# Shaping a helical minibinder against Q56419

A proline sits in a loop on the surface of the target, UniProt protein Q56419, with leucines beside it and charged side chains around the rim. A 104-residue minibinder is modelled against this patch. Every structure and outcome here is computed rather than measured.

Target sequence: MEGRTLEEVQEEVFKRHGVLVPKKELEDLAKALEEAGLLLTEKVEARLKEEEEKLKRERPMRLAGLSYPEGEREARAFLEAFRASYPGEGEEARVLLMPHLEPSRVPEVYGAALAALEKTPPPERIYLVGVAHRPLKEKAAALPVPFQTPFGPALPDLPALQALDALLPFELFNTPLAFREEHSLELPLFFLKGRFPEARVLPLLVARRSPELGEALKVVLRDFPGLLVLAVDLSHVGPRFGDTPLTRTLAEEARRRDLGFLERLAEGEPEAALAFLGANPTRIDGVEVVASLLPLLRERKGKVLAHRLDLEAPTLSAVGAGTLVL

Starting binder: SPIEEAKRLIEEAIRLAQEGREEELLEKLKEAIKILIENGASPEEVAEIAFRLAMEFVRRGAPPELILRLIKEVARAAEEAGASRETVWRIAIEAYERIREEVG

Modelled complex:
Amino acid sequence: MEGRTLEEVQEEVFKRHGVLVPKKELEDLAKALEEAGLLLTEKVEARLKEEEEKLKRERPMRLAGLSYPEGEREARAFLEAFRASYPGEGEEARVLLMPHLEPSRVPEVYGAALAALEKTPPPERIYLVGVAHRPLKEKAAALPVPFQTPFGPALPDLPALQALDALLPFELFNTPLAFREEHSLELPLFFLKGRFPEARVLPLLVARRSPELGEALKVVLRDFPGLLVLAVDLSHVGPRFGDTPLTRTLAEEARRRDLGFLERLAEGEPEAALAFLGANPTRIDGVEVVASLLPLLRERKGKVLAHRLDLEAPTLSAVGAGTLVL
Amino acid sequence: SPIEEAKRLIEEAIRLAQEGREEELLEKLKEAIKILIENGASPEEVAEIAFRLAMEFVRRGAPPELILRLIKEVARAAEEAGASRETVWRIAIEAYERIREEVG
């Protein structure tokens, strides 16, 4: 209907159905459809406003009973089972890279993160940096409210969040609705809160490379020390991601790409890690996060604790996940 | 001259800060920053305004969150006056560092 005159619509109906609909009836129908569309739009907008107002007070669990248990006792048993799936020892982390992929698909990768946390002194606060899966009004955002977990609320570090906001050329608290279903924060947070129940959290999302975020975080971390967590997945390959079906060769290439990237990060060379990805850095989920946080990653040496390329046989696709300590 | 008017507005803002008149201070601050940005002031020069005002708030026992808000308001005023995002970012960093060095 858009881009057509009522006369053109009338002629098309007559050609197809042999019925001449009076112009007034078409005008009445168009008006009724417009009014119905406006009313639907108003209902959707009102509901979104209600959700936004709720998110200004707290962020509820969305994945309890789906990705992790809802009850605290079962949640603690869940953590211990994941730790047991990684037989190695961790290392102390000042920066931890961990996945946000469905935990049951990469249990030993999350177990390696738990092993690192065992070696890490309890921080006063955790800078949790995830990947925005919904658009943000700016390059990055935060939500300065409690995030609910089976272990109780993860409280925001308001002084550190306010300092971060003050050091950015844009408003940090800009897109509450983007946090509503953001699993890249919720899934890692479950593990982090379970291990550090007293730590406050800075829940951050990156949508696009923001050098300003990295420079501001360098200053804030100096004055508000804590654990920096990059909650990112690695290679995304196969038809689910717009690529050709996964082959054994392509899977081996993805593993080498993931490990080459992680190893260069472990050498304290984040620019080299990004350059190693070649012309197609968008095949790794955390690229925008790493590219934003360069000042925090330079010259930090560490170790890759775990990696898995999780194969999705039904879709001929795969997602890489890793655990890196710096 | 525009520079002399900006200096006058800054001194008035400092007097308002000494008196705790925050709303009137913000009006003078925005006007002064606009003049400075339009006349090519460096990020360091704009950050000095935030520093001077912050010292008055510190003397009055203002909580840290008010000092951080002052930095943001200076940066926001510069943005509203047409400063680039890089300039706004530099102002905020310089102001924060100056204030932290003096206060701890």

The binder's helix 5 lays V88 and W89 against the target's proline, P169, and A92, I93 and Y96 against target L167. On helix 4, binder K72 pairs with target D165 and hydrogen-bonds to the backbone of D165, L168 and F170. Each trial is compared with the working design, the best so far.

## Helix 5 and the proline loop

Would you expect W89->T with Y96->L to push affinity up or down? Down, by prediction. Binder W89 rests on target P169 and E215, while Y96 touches target L167 and V219 and hydrogen-bonds to D223. With both rings replaced by smaller side chains, no reliable pose emerges. Lost packing is a plausible cause, though neither swap can be blamed alone.

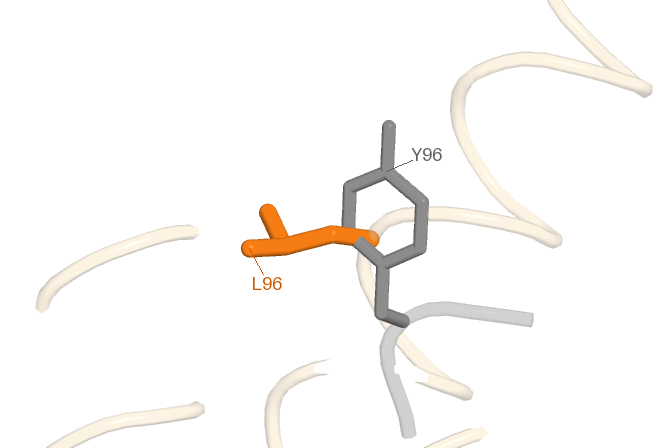
Y96->L is shown with the old binder overlaid on the new pose, the old side chain gray and the new orange; target residues, blue elsewhere, are too distant to appear. Each close-up shows one of several predicted models, with close polar atoms joined by dashes; some don't hold up in repeat predictions, and the text doesn't count them.

Would R85->L with W89->R help or hurt the interaction? It is predicted to hurt. Binder R85 forms a salt bridge with target E138 and a hydrogen bond to the P169 backbone, and a leucine side chain can make neither. Arginine at 89 also puts a charge where a ring covers the proline. The binder's placement becomes uncertain, and the starting design stays.

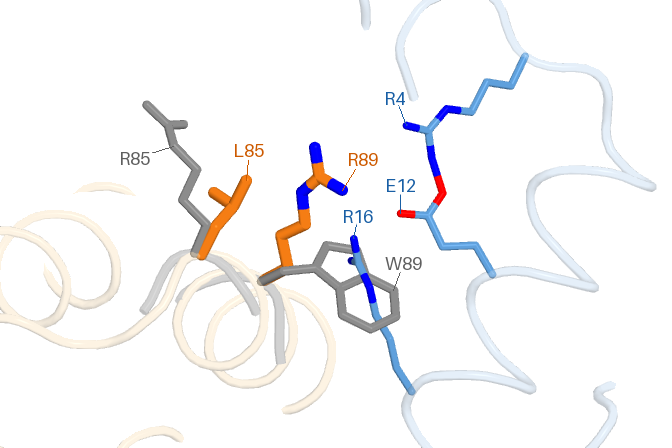
R85->L and W89->R are shown in overlay, with target R4, E12 and R16.

In what direction, if any, would E56->A with W89->Q move binding? Upward, by a large predicted margin. Binder Q89 keeps the contact with target P169, packs against E212 in place of E215, and hydrogen-bonds to the backbone of L167 and E212. Its amide probably satisfies backbone groups that tryptophan leaves unpaired. Position 56 has no lasting target contact in either form, so Q89 is the likelier contributor, although this trial does not separate them. Both swaps enter the working design.

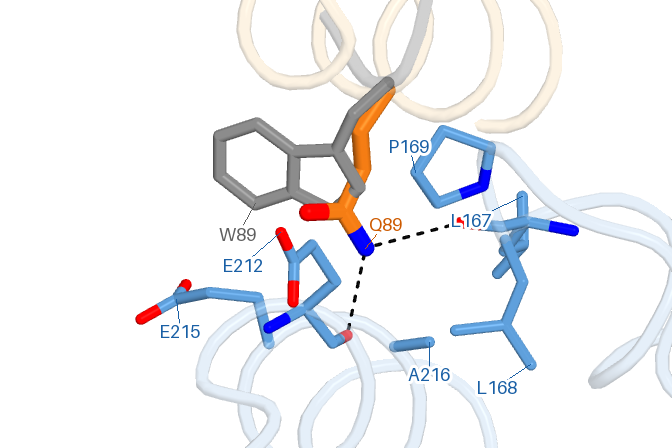
W89->Q is shown among target L167, L168, P169, E212, E215 and A216.

## The charged rim and helix 4

Does binding survive L68->V with R100->E intact? No, it is predicted to weaken greatly. Binder L68 lies against target Q162, A163 and A166, and R100 pairs with target D223 despite the nearby positive charge of R222. The variant has no dependable pose. Valine may be too short, and glutamate may be repelled by D223, but the two effects cannot be told apart.

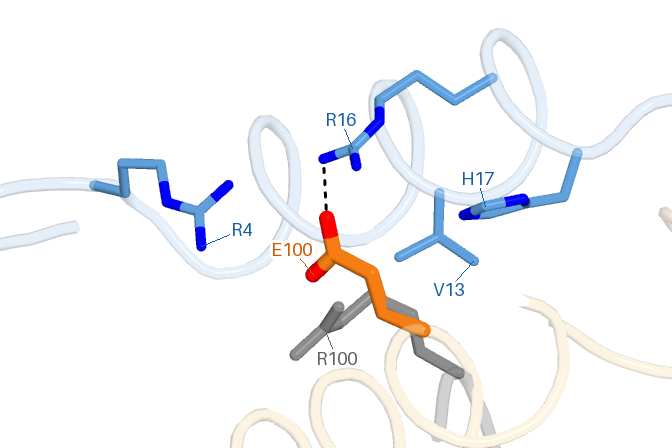
R100->E is shown in overlay, with target R4, V13, R16 and H17.

What is your guess for E65->T with R85->Y, higher affinity or lower? Neither, it seems from the prediction. Binder E65 only grazes target Q162, whereas T65 packs against it and makes a backbone hydrogen bond. Y85 gives up the salt bridge to target E138 but keeps P169 and adds F170, and binder I93 gains contact with target V219. The new contacts may offset the lost charge pair. Neither swap is kept.

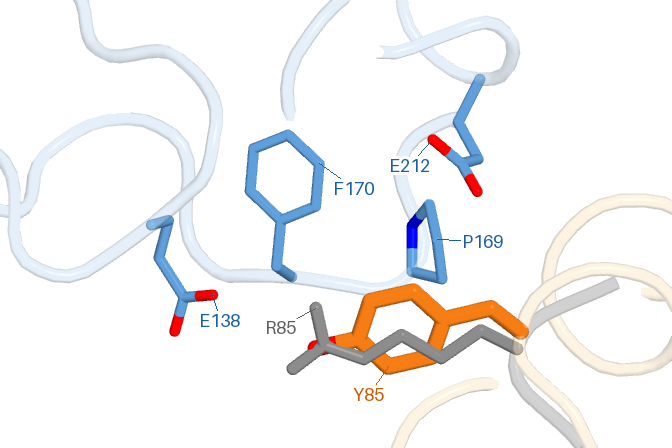
R85->Y is shown with target E138, P169, F170 and E212.

## In and around the binding face

Would A56->E with A77->L help or hurt? The pair helps predicted binding slightly. Neither position holds a steady target contact before or after, and binder R76 loses its salt bridge to target E171, so the contacts do not explain the gain. Both swaps are carried forward. Since E56 is back, alanine there seems unnecessary for the earlier improvement.

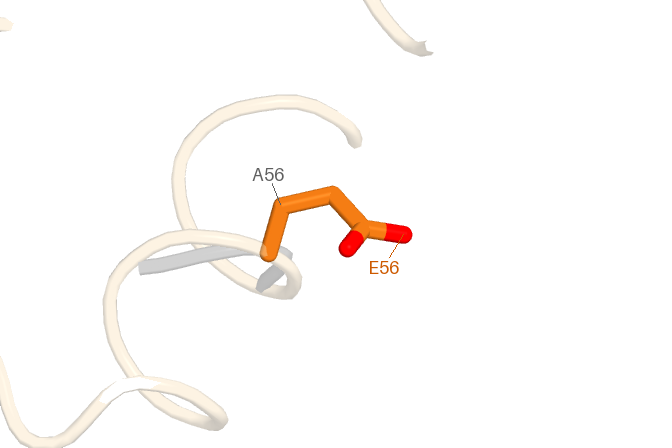
A56->E is shown, with no target residue near enough to draw.

Which way, if at all, would E22->L with K30->R move binding? Slightly downward, in the model. Both positions lie on binder helix 2 and engage the target in neither version. One swap removes a negative charge and the other keeps a positive one, but no contact accounts for the dip. The working design stands.

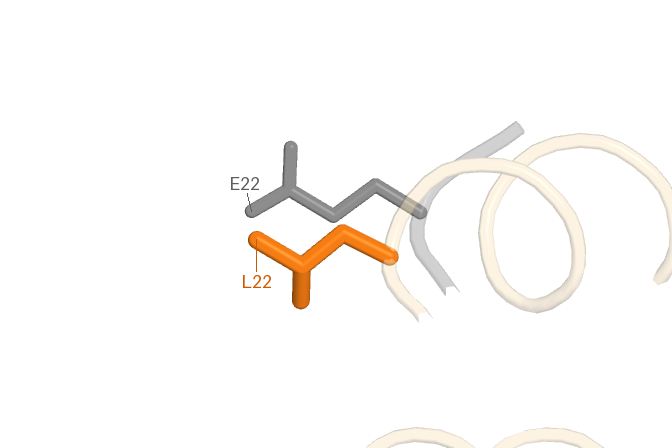
E22->L is shown, with no target residue in range.

Does binding come through L77->A with Q89->L intact? No, predicted binding falls sharply. Binder L77 has no steady target contact to lose, but Q89 hydrogen-bonds to the backbone of target L167 and E212. Leucine is similar in size, yet its side chain cannot make those bonds, and the binder finds no convincing placement. That points to position 89, without isolating it.

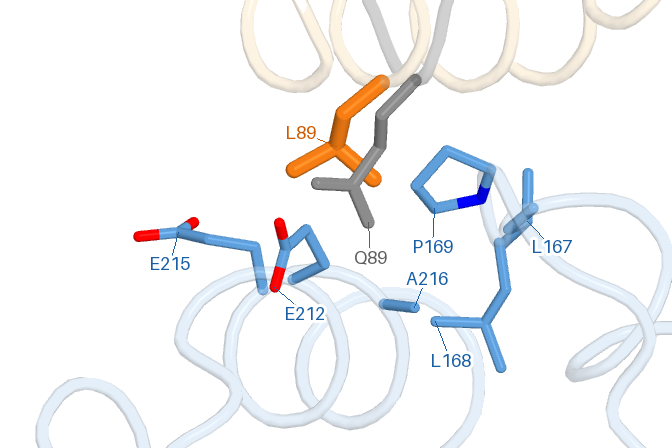
Q89->L is shown among target L167, L168, P169, E212, E215 and A216.

Do you think E22->L with A75->G pushes affinity up or down? Neither, as computed affinity is about the same. Binder position 22 on helix 2 and position 75 on helix 4 have no regular target contacts before or after, although binder K72 now touches target E171. Glycine can loosen a helix, but no net cost shows here. The swaps are set aside.

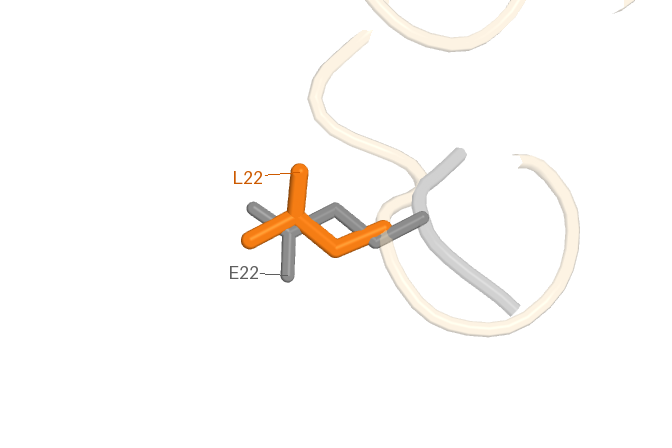
E22->L is shown without any nearby target residue.

Would E97->W help or hurt the interaction? It hurts badly, according to the prediction. Binder E97, on helix 5, forms a salt bridge with target R222. Tryptophan replaces this with packing against V219 and R222, while binder I93 gains contact with V219 and R100 loses contact with R222. The added packing appears a poor substitute for the charge pair, perhaps because E97 also eases the repulsion between the two arginines. E97 stays.

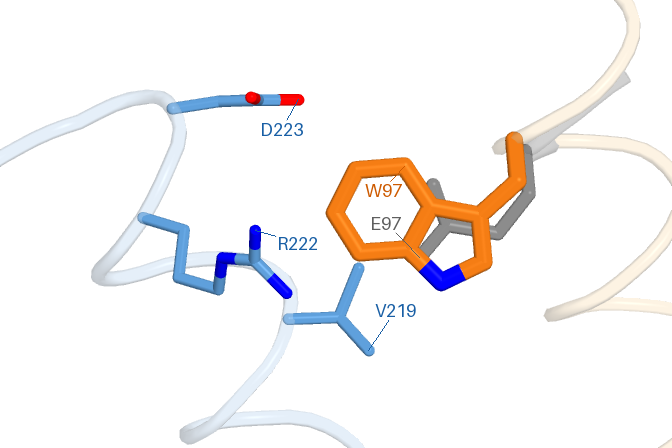
E97->W is shown with target V219, R222 and D223.

In what direction, if any, would I49->M with L77->A move binding? Upward, the model predicts. Neither position 49, on binder helix 3, nor position 77 makes steady contact with the target in either form. Elsewhere, binder I71 now meets target A166, and R76 regains its salt bridge to target E171. The swaps may adjust how helix 4 sits, though their shares are unknown. Both join the working design.

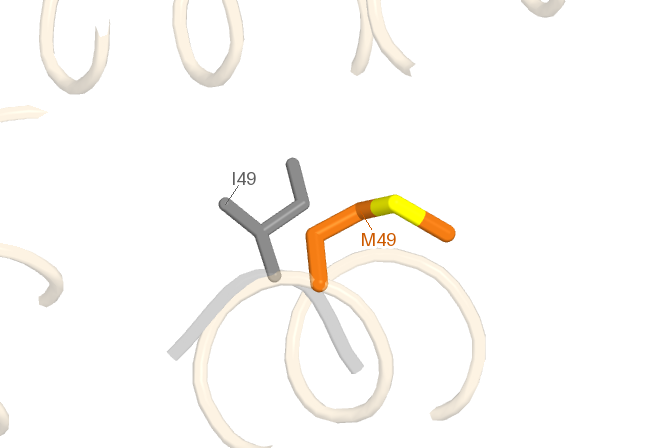
I49->M is shown, with no target residue close enough to appear.

## Polar contacts and the supporting helices

Does binding survive Q89->Y intact? No, it weakens greatly in the prediction. Binder Q89 fits against target P169 and E212 while bonding to the backbone of L167 and E212; with tyrosine, no trustworthy pose remains. This swap comes alone, so the loss belongs to position 89. A rigid ring with a distant hydroxyl probably cannot reproduce the amide's hydrogen bonds.

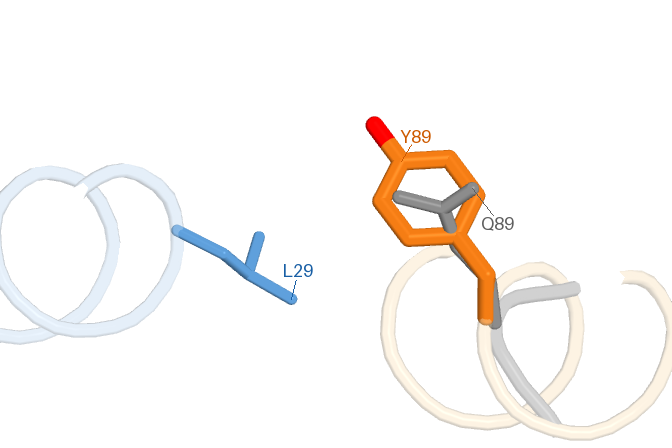
Q89->Y is shown in overlay, with target L29.

Where would you expect M49->I with E65->R to push affinity? Down a little, by prediction. Binder R65 keeps the backbone hydrogen bond that E65 now makes with target Q162 but loses the packing against it, and I71 parts from target A166. The I71 contact thus comes and goes with M49, suggesting an indirect role for methionine, though it never changes alone. Neither swap is kept.

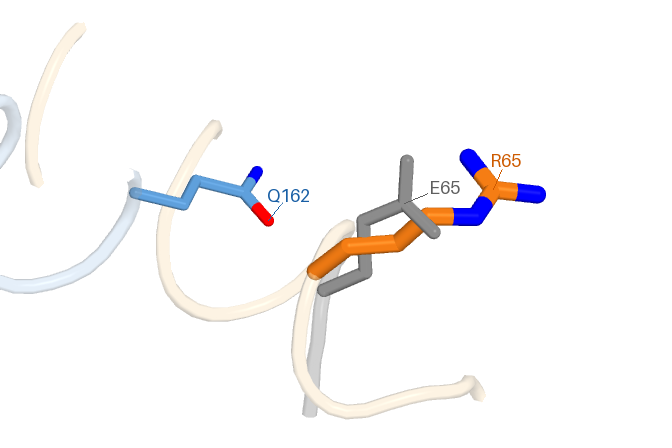
E65->R is shown beside target Q162.

Would E22->L with A75->G help or hurt the present working design? Neither, really, since predicted binding holds about level. As before, both binder positions lack steady target contacts with either side chain, and the working design is unchanged.

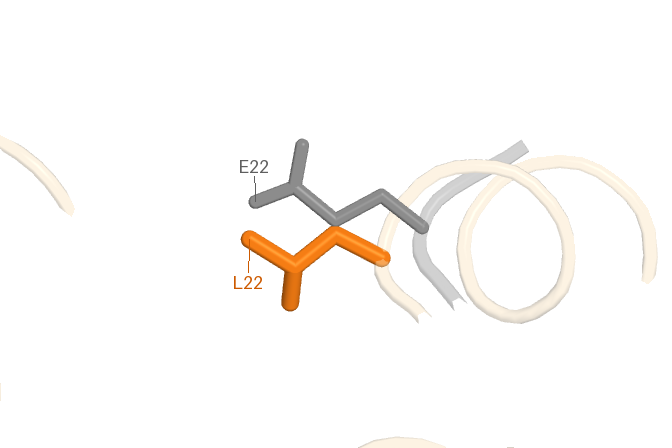
E22->L is shown, with no target residue nearby.

## The whole interface

The best design overall carries I49->M and W89->Q, and is predicted to bind far better than the start, with a confidently modelled interface.

Final binder: SPIEEAKRLIEEAIRLAQEGREEELLEKLKEAIKILIENGASPEEVAEMAFRLAMEFVRRGAPPELILRLIKEVARAAEEAGASRETVQRIAIEAYERIREEVG

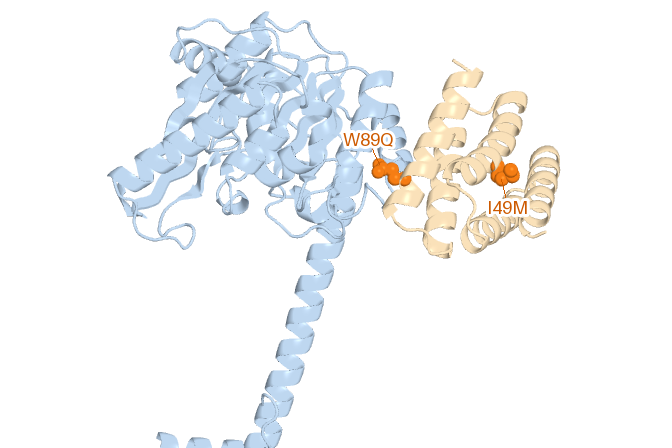
The final complex shows the target in pale blue and the binder in pale orange, with the changed side chains, M49 and Q89, as orange spheres.

What does this target want from a binder? The predictions favor glutamine at binder position 89, where it can rest on target P169 and hydrogen-bond to the backbone of L167 and E212. Around it, the favored design keeps nonpolar V88, A92 and I93 and aromatic Y96 over target P169, L167 and V219. On helix 4, L68 and I71 cover target A166, possibly helped by M49, while K72 bonds to the loop's backbone.

At the rim, the predictions favor complementary charges, most clearly binder E97 opposite target R222. Binder K72, R76, R85 and R100 face target D165, E171, E138 and D223 respectively, although the R76 and R85 bridges can each be lost without a net penalty in some combinations.

The predictions argue against tyrosine at 89 and tryptophan at 97. Less certainly, because these swaps come in pairs, they also disfavor threonine, arginine or leucine at 89, leucine at 85, smaller side chains at 68 and 96, and a negative charge at 100.